Designing an antibody Fv against ribosomal protein bL21

A glutamate stands out in an acidic stretch of our target, the bacterial large ribosomal subunit protein bL21. In the starting model, it has both an arginine and an aspartate of the antibody as neighbors. Every structure and outcome here is computed, and none is measured.

Target sequence: MYAIIETGGKQLKVEEGQSIYVEKVDAADGENVTFDKVLVVGGDETKVGAPYVDGATVTASVDKQGRQQKITVFKYKPKKNYKRKQGHRQPYTKLTVDKINA

Starting design: VH: QVQLVQSGAEVKKPGASVKVSCKASGYDITDHDMHWVRQAPGQGLEWVGWINPFRGKTFYAQKFRGRVTMTRDTSISTAYMELSRLRSDDTAVYYCARGLGDVVVRPGLLDPWGRGTLVTVSS VL: QAVLTQPPSVSGAPGQRVTISCTGSSSNDLAGKYVHWYQQLPGTAPKLLIYENNKRASGVPDRFSGSKSGTSASLAITGLQAEDEADYYCQSYDSSLKEAVFGGGTQLTVL

Modelled complex:
Amino acid sequence: MYAIIETGGKQLKVEEGQSIYVEKVDAADGENVTFDKVLVVGGDETKVGAPYVDGATVTASVDKQGRQQKITVFKYKPKKNYKRKQGHRQPYTKLTVDKINA
Amino acid sequence: QVQLVQSGAEVKKPGASVKVSCKASGYDITDHDMHWVRQAPGQGLEWVGWINPFRGKTFYAQKFRGRVTMTRDTSISTAYMELSRLRSDDTAVYYCARGLGDVVVRPGLLDPWGRGTLVTVSS
Amino acid sequence: QAVLTQPPSVSGAPGQRVTISCTGSSSNDLAGKYVHWYQQLPGTAPKLLIYENNKRASGVPDRFSGSKSGTSASLAITGLQAEDEADYYCQSYDSSLKEAVFGGGTQLTVL
């Protein structure tokens, strides 16, 4: 069973137990987080929202606040002015999906 | 309907501990944080902290860190708040409340609330 | 612990309109934050009244409304009735402490 949720203006496919990365939210480590904008609940029987599936939620827990890794691409494309771009690591919140409630 | 049923009033002496319970019905407590809020007689609402009942993680208001412990027993749908080293100014009604809201809603709203547990600390 | 600023009391006659303000401090303003409102009738637990600035909780009459303008939130009650006599609390969040924060409360008296 999976869900497609809307958060930060983006859609994410999620499954229970999955680690997901969302745009940073102002949340404490371990905080319970609920997504109530569920577009789809999929599995043996698929529910599609108009736009959201009524009563469906996805709960998650905050693992950490962090910044995206941006490694490797500049290693393989040498340029004349090859400088590391400091400070452009995008902030994120790492979550663990606890439950999909359909 | 969702209900939060709290344990009964308690009278304690300074230096003792108190443990208040909050039994949830009408929803799975592992779906939402449980918040604790207190209200001294004639005073406003003061946030104490939350527990995530799925993982057991807690977050306490700075004022209460070191004196408060929040726990849960998911098999009986019950959250607990224990306050130690009680002082007379801990006399208050202690409420549990379910936290609601999605990732982008800051803060989450509190709905419903328990009826409260009066804790009186007197010598 | 941080406290949002509300007037300690307001009053109005039946049928009138009253408003209750809620503001943060300079270090914890309300910009970009949701505000929720709770009604506490005498001797009872708080009850959710308004959430996410302006949405009414289930069963709340439309004479209750919430608004938010930048760093300030307001609860308005029109057609004031005797049953509205209660304490009203706003709630938001202190991002630096990562704590929920309440206003100091406003006692509404219906004259």

Numbering runs sequentially along each chain, following no antibody scheme. Antibody residues are marked heavy or light, and all others belong to the target. Each mutant is made from the best design so far, called the reference, and compared with it.

1. Q: Heavy His32 grazes target Asn32 and Thr34, while heavy Val103, in CDR-H3, rests against Val25, Val33 and Phe35. What does heavy H32Q/V103L do? A: It is expected to hurt, and is set aside. No reliable bound arrangement emerges. Leucine may fit that hydrophobic patch less neatly than valine, but either substitution could be responsible.

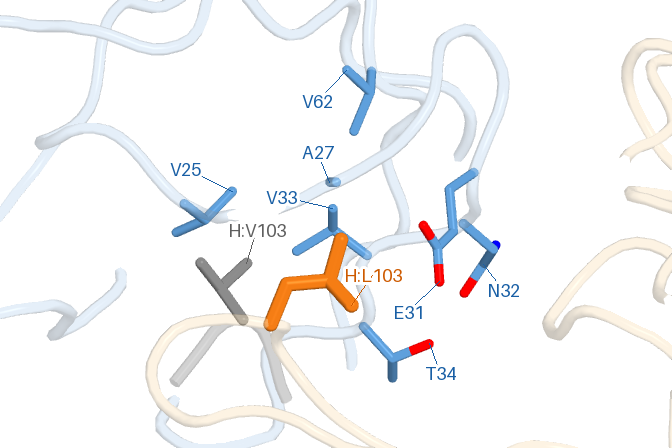
Heavy V103L near target Val25 and Val33, with the old side chain gray, the new one orange and target residues blue. Dashes in these pictures mark polar contacts in a single prediction; a bond that most other predictions lack is treated as absent in the text.

2. Q: In CDR-H3, heavy Gly101 just brushes Thr34, and heavy Gly108 has no lasting target contact. What follows from heavy G101R/G108H? A: Predicted binding is far stronger, and this becomes the reference. The arginine forms a salt bridge with Glu31, a hydrogen bond to the Asp26 backbone, and a backbone-to-backbone bond with Thr34. The histidine lies against Glu31 and hydrogen-bonds to it. Supplying partners for this acid probably explains the gain, though the two contributions are not separated here.

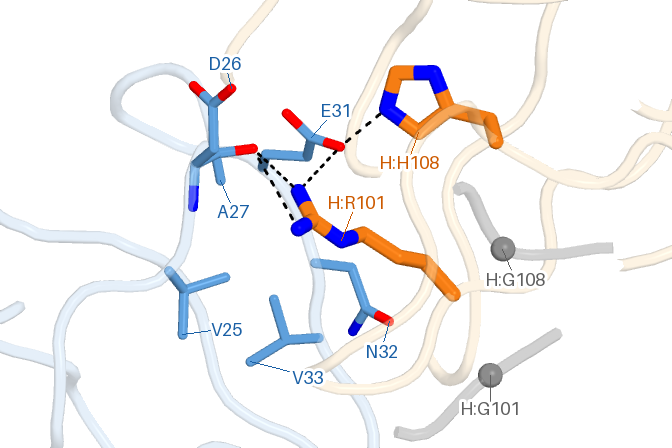
Heavy G101R/G108H with target Asp26, Ala27 and Glu31.

3. Q: Heavy Ile29, in CDR-H1, makes no consistent contact with the target. Does heavy I29F matter? A: The calculation disfavors it, so isoleucine stays. Phenylalanine also misses the target, leaving the result unexplained by contacts. The larger ring might disturb the loop's shape.

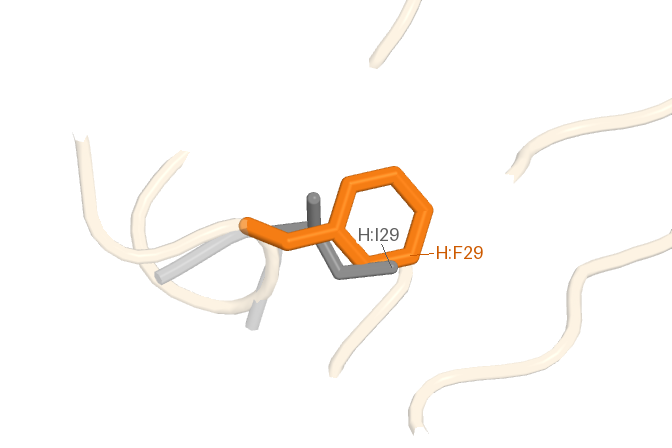
Heavy I29F, with no target residue near enough to draw.

4. Q: Heavy Val104, in CDR-H3, has no regular partner on the target. What about heavy V104T? A: It is expected to help, and joins the reference. Threonine finds no partner either, so contacts offer no explanation. A polar side chain of similar size may simply suit this loop position.

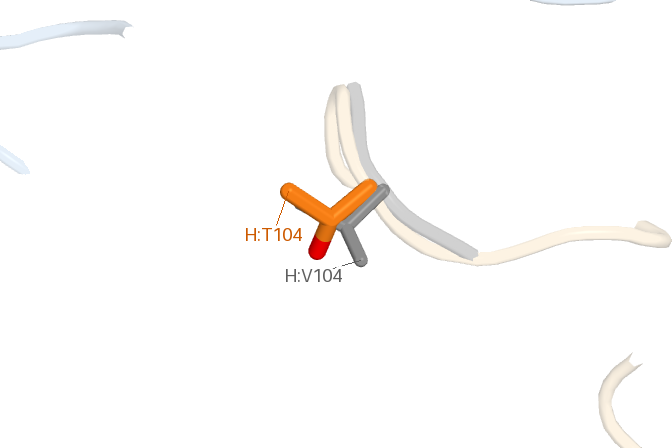
Heavy V104T, with no target residue within drawing range.

5. Q: In CDR-H2, heavy Asn52 hydrogen-bonds to Ser61 and the Gly30 backbone, and heavy Lys57 leans on Gly30. How does heavy N52H/K57E fare? A: Predicted binding is much weaker, and the reference stands. The antibody cannot be placed with confidence. Histidine may disrupt the asparagine's bonds, and glutamate may be repelled by the acidic surface.

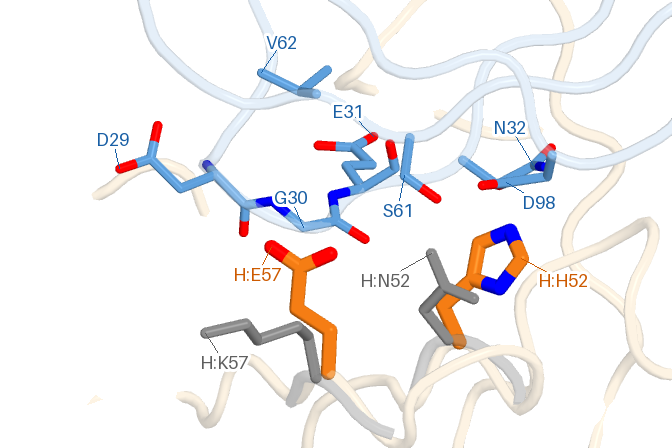
Heavy N52H/K57E laid onto the earlier design's pose, near target Gly30 and Ser61.

6. Q: Heavy Arg55, in CDR-H2, lies along Thr96 and forms a salt bridge with Asp98. What happens with heavy R55H? A: Predicted binding is about the same, and arginine is retained. Histidine settles against Gly30 and Ser61 and hydrogen-bonds to the serine. These contacts plausibly make up for the lost ones.

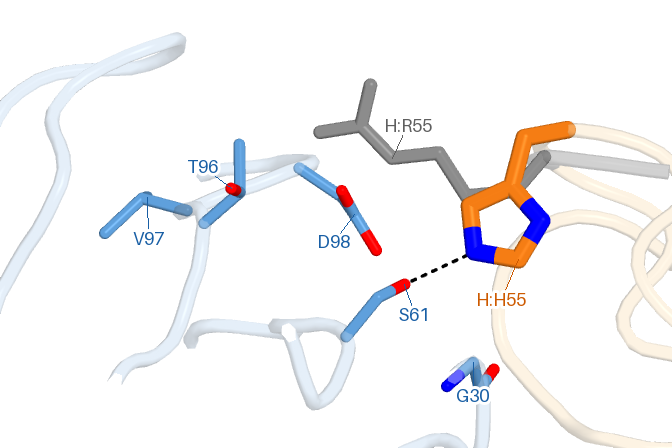
Heavy R55H among target Gly30, Ser61, Thr96 and Asp98.

7. Q: Heavy Phe54, in CDR-H2, covers Asp98 and Lys99, while heavy Asp102, in CDR-H3, sits near the like charge of Asp36. What comes of heavy F54Y/D102G? A: The calculation is essentially indifferent, and neither is kept. Tyrosine preserves the ring's contacts, and glycine lightly touches Val33 and Thr34. Either ring seems acceptable, although opposing effects of the two substitutions could cancel.

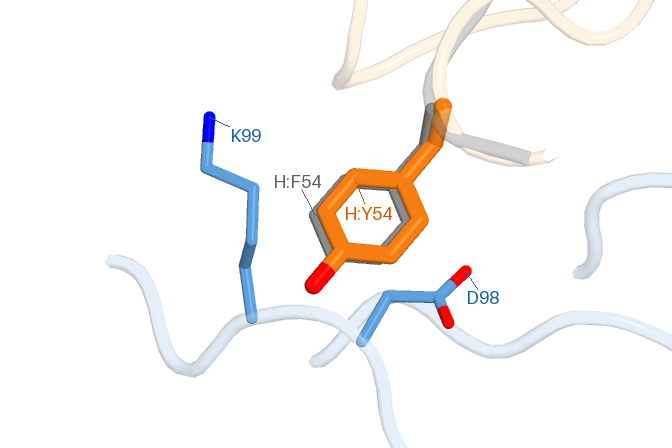
Heavy F54Y beside target Asp98 and Lys99.

8. Q: Suppose that same ring over Asp98 and Lys99 becomes an acid. How does heavy F54D compare? A: It is strongly disfavored by the calculation and is dropped. The model reaches no dependable complex. Aspartate could in principle pair with Lys99, but it probably sacrifices the ring's packing while repelling Asp98.

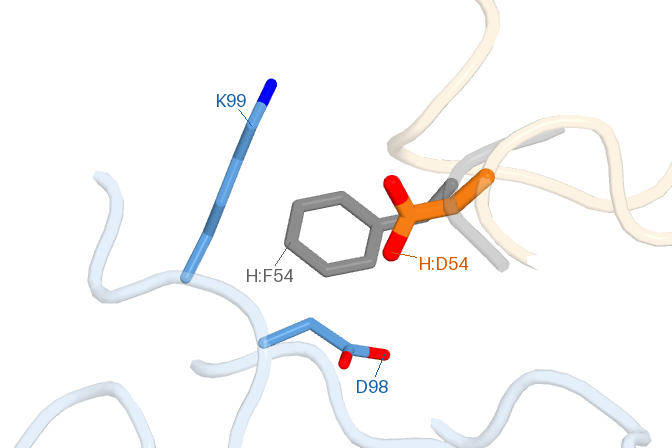
Heavy F54D beside target Asp98 and Lys99.

9. Q: Heavy Lys57 touches Gly30, and heavy Arg101 engages Asp26, Glu31 and Thr34. What is the effect of heavy K57N/R101S? A: Predicted binding is weaker, so both old residues stay. The asparagine still meets Gly30. The serine hydrogen-bonds to Asn32 and Thr34, but the Glu31 salt bridge is gone. Elsewhere, heavy Arg55 gains a salt bridge with Asp63, and heavy Arg106 bonds to the Asp26 backbone. The lost charge pair is a likely cause, though it is not isolated.

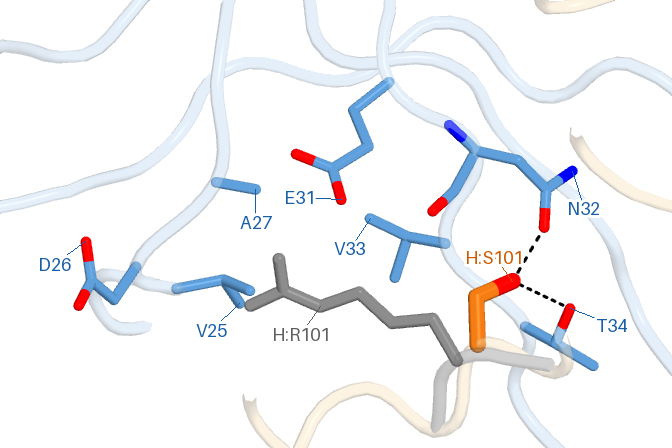
Heavy R101S with target Asp26, Glu31, Asn32 and Thr34.

10. Q: Heavy Trp50, in CDR-H2, spreads across Gly30 and Glu31, and heavy Arg55 reaches Thr96 and Asp98. Where does heavy W50Q/R55T lead? A: The pair is expected to hurt greatly and is discarded. Its placement on the target is uncertain. Since heavy Arg55 tolerates histidine, suspicion falls on losing the tryptophan, but threonine need not behave like histidine.

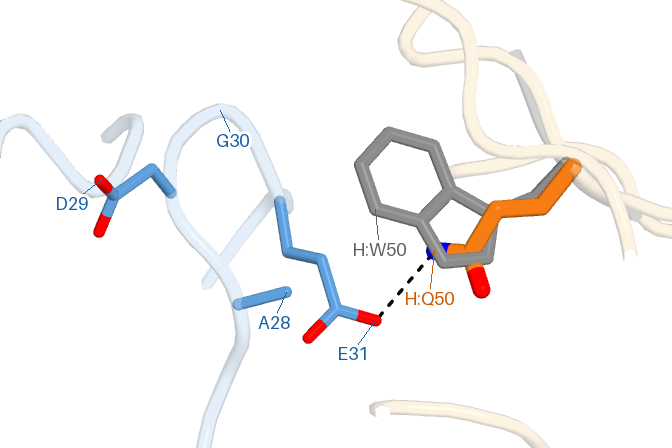
Heavy W50Q near target Gly30 and Glu31.

11. Q: Heavy Asn52 bonds to Ser61 and the Gly30 backbone. What if heavy N52Q lengthens it by one methylene? A: Predicted binding is far weaker, and asparagine remains. Glutamine keeps a bond to Ser61, adds one to Asp98 and contacts Asn32, but loses Gly30. That backbone bond may require the shorter reach, and new contacts need not compensate for a poorer fit.

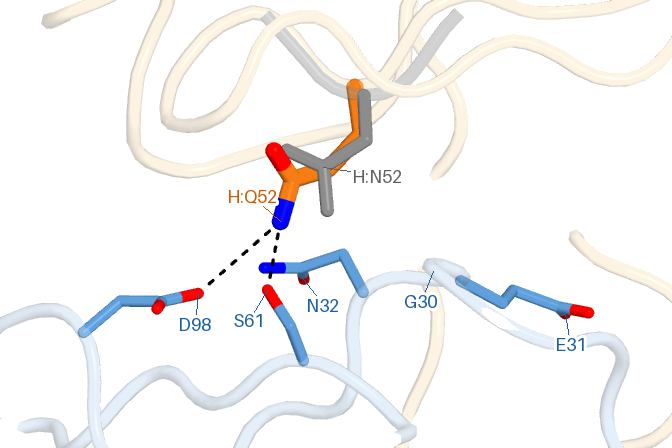
Heavy N52Q among target Gly30, Asn32, Ser61 and Asp98.

12. Q: Heavy Trp50 lies over Gly30 and the acidic Glu31. How is a positive charge received, in heavy W50K? A: The calculation disfavors it heavily, leaving the reference unchanged. Lysine contacts Glu31 and forms a salt bridge, but heavy Arg101 loses its own bridge and heavy His108 its packing there. Heavy Arg55 and heavy Phe59 pick up other contacts. Lysine apparently displaces an existing partner of Glu31 while giving up the broad ring over Gly30.

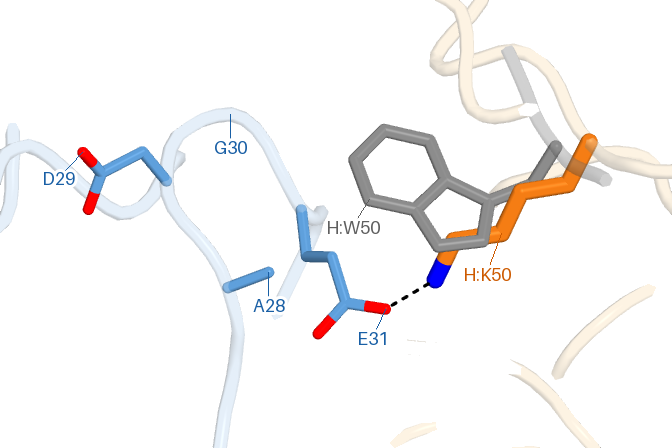
Heavy W50K near target Gly30 and Glu31.

13. Q: Heavy Asp31, in CDR-H1, pairs with Lys99, hydrogen-bonds to Asn101 and makes a backbone bond to Asn32. Heavy Phe54 rests on Asp98 and Lys99. What does heavy D31E/F54N bring? A: Much weaker binding is predicted, and neither is adopted. The glutamate keeps Lys99 and Asn32 but loses Asn101, while the asparagine hydrogen-bonds to Asp98. Among other shifts, the bonds from heavy Thr30 to Lys99 and from light Ser95 to Asp26 disappear. Losing the ring is a plausible cause, consistent with heavy F54D, though the longer acid may contribute.

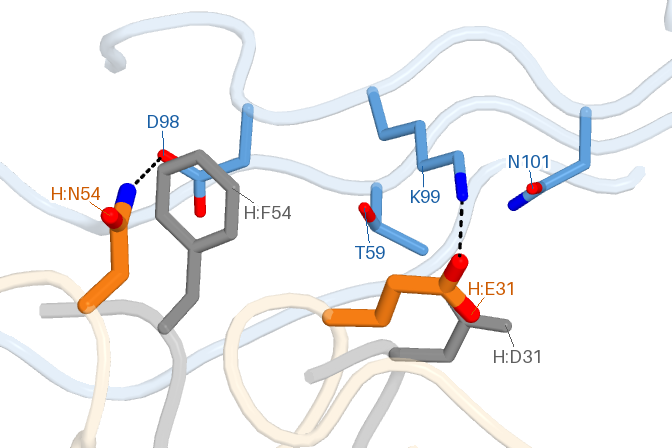
Heavy D31E/F54N with target Asp98, Lys99 and Asn101.

14. Q: Heavy Trp50 covers Gly30 and Glu31, and light Tyr93, in CDR-L3, skims Asp26. What about heavy W50L with light Y93F? A: This mutant is expected to hurt and is not kept. Leucine meets Glu31 but not Gly30, phenylalanine presses against Asp26 and Ala27, and heavy Asp33 gains contact with Glu31. Leucine probably replaces only part of the tryptophan's flat surface, though the light substitution clouds the comparison.

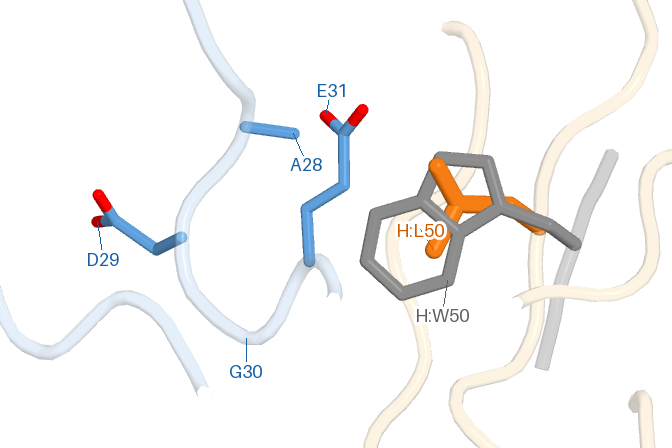
Heavy W50L near target Gly30 and Glu31.

15. Q: Heavy Asp102 still sits near Asp36, and heavy Pro107, also in CDR-H3, has no persistent target contact. How does heavy D102S/P107A do? A: It is favored by the calculation and becomes the reference. Serine makes faint contact with Val33, Thr34 and Asp36, while alanine stays clear of the target. Relief of charge repulsion may contribute, but removing the same acid in mutant 7 brings no net gain. Serine itself, or freeing the loop from proline, may therefore matter.

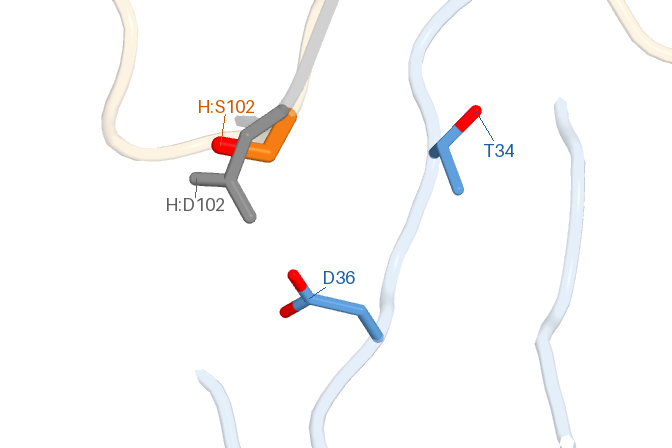
Heavy D102S beside target Thr34 and Asp36.

16. Q: Heavy Ser102 grazes Val33, Thr34 and Asp36, and light Lys33, in CDR-L1, has no settled target contact. What results from heavy S102G with light K33H? A: The prediction hardly moves, so the reference holds. Glycine brushes Val33 and Thr34, and histidine just reaches Asp26. Such marginal contacts probably count for little.

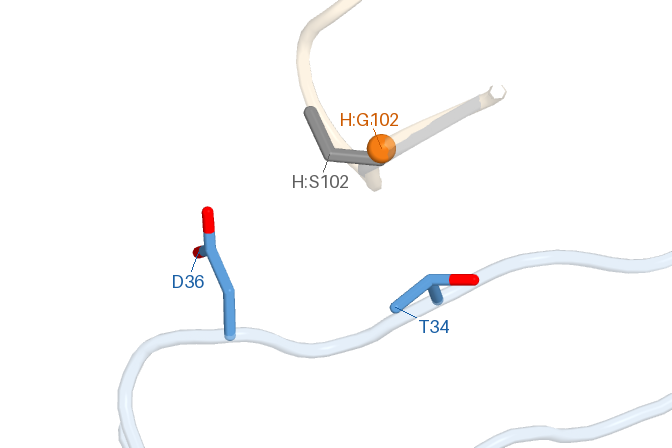
Heavy S102G beside target Thr34 and Asp36.

17. Q: In CDR-L3, light Tyr93 now rests on Asp26, while light Lys98 forms a salt bridge with Asp26 and touches Ala28. What does light Y93F/K98E do? A: Predicted binding is weaker, and the pair is left out. Phenylalanine has no stable contact, glutamate only skims Ala28, and heavy Phe59 loses its contact with Ala28. Reversing the charge near Asp26 is a likely cause, but light Y93F appears in two disfavored mutants and may share responsibility.

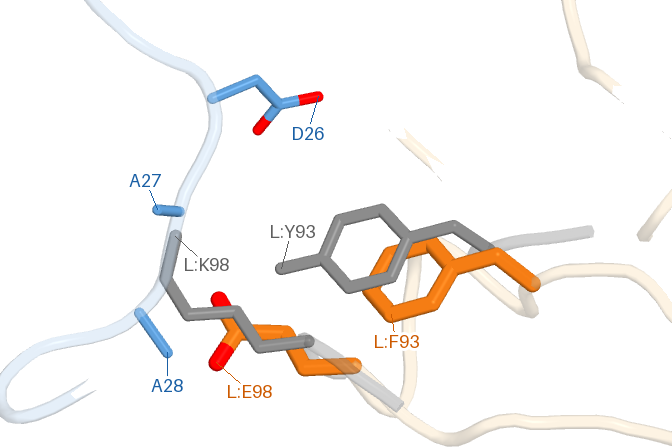
Light Y93F/K98E with target Asp26, Ala27 and Ala28.

The best design overall is mutant 15, which carries heavy G101R/D102S/V104T/P107A/G108H and an unchanged light chain. Its predicted binding is far stronger than the starting design's, and its interface is modelled with confidence.

Final design: VH: QVQLVQSGAEVKKPGASVKVSCKASGYDITDHDMHWVRQAPGQGLEWVGWINPFRGKTFYAQKFRGRVTMTRDTSISTAYMELSRLRSDDTAVYYCARGLRSVTVRAHLLDPWGRGTLVTVSS VL: QAVLTQPPSVSGAPGQRVTISCTGSSSNDLAGKYVHWYQQLPGTAPKLLIYENNKRASGVPDRFSGSKSGTSASLAITGLQAEDEADYYCQSYDSSLKEAVFGGGTQLTVL

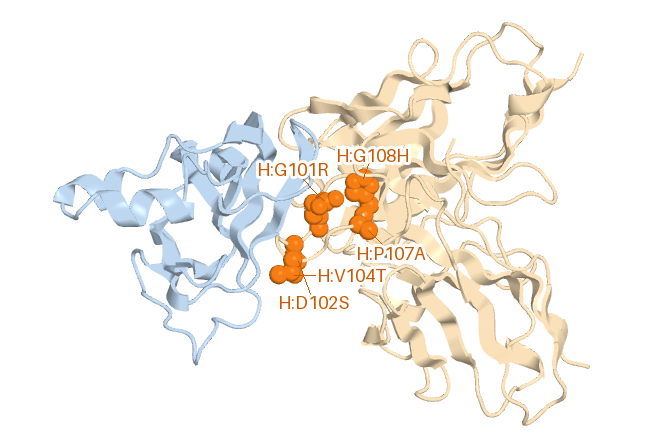
The whole final complex, with the target pale blue, the binder pale orange and side chains that differ from the start as orange spheres.

What, then, does this target want? The predictions favor a cation and hydrogen-bonding partners around Glu31, supplied together by heavy Arg101 and heavy His108, with the broad ring of heavy Trp50 over Gly30 and Glu31. They favor the short amide of heavy Asn52 between Gly30 and Ser61, and an aromatic ring at heavy position 54 against Asp98 and Lys99.

Paired substitutions give less certain support to heavy Val103 on the hydrophobic patch, heavy Asp31 at Lys99 and Asn101, and light Tyr93 and light Lys98 at Asp26. Heavy position 55 accepts arginine or histidine, and small neutral residues appear acceptable at heavy position 102. Away from direct contact, the calculation prefers heavy Thr104 to valine and heavy Ile29 to phenylalanine.

The predictions argue against replacing heavy Trp50 or heavy Phe54 with smaller nonaromatic residues, lengthening heavy Asn52, placing new acids near the target's own, or adding a cation that competes for an acid already paired.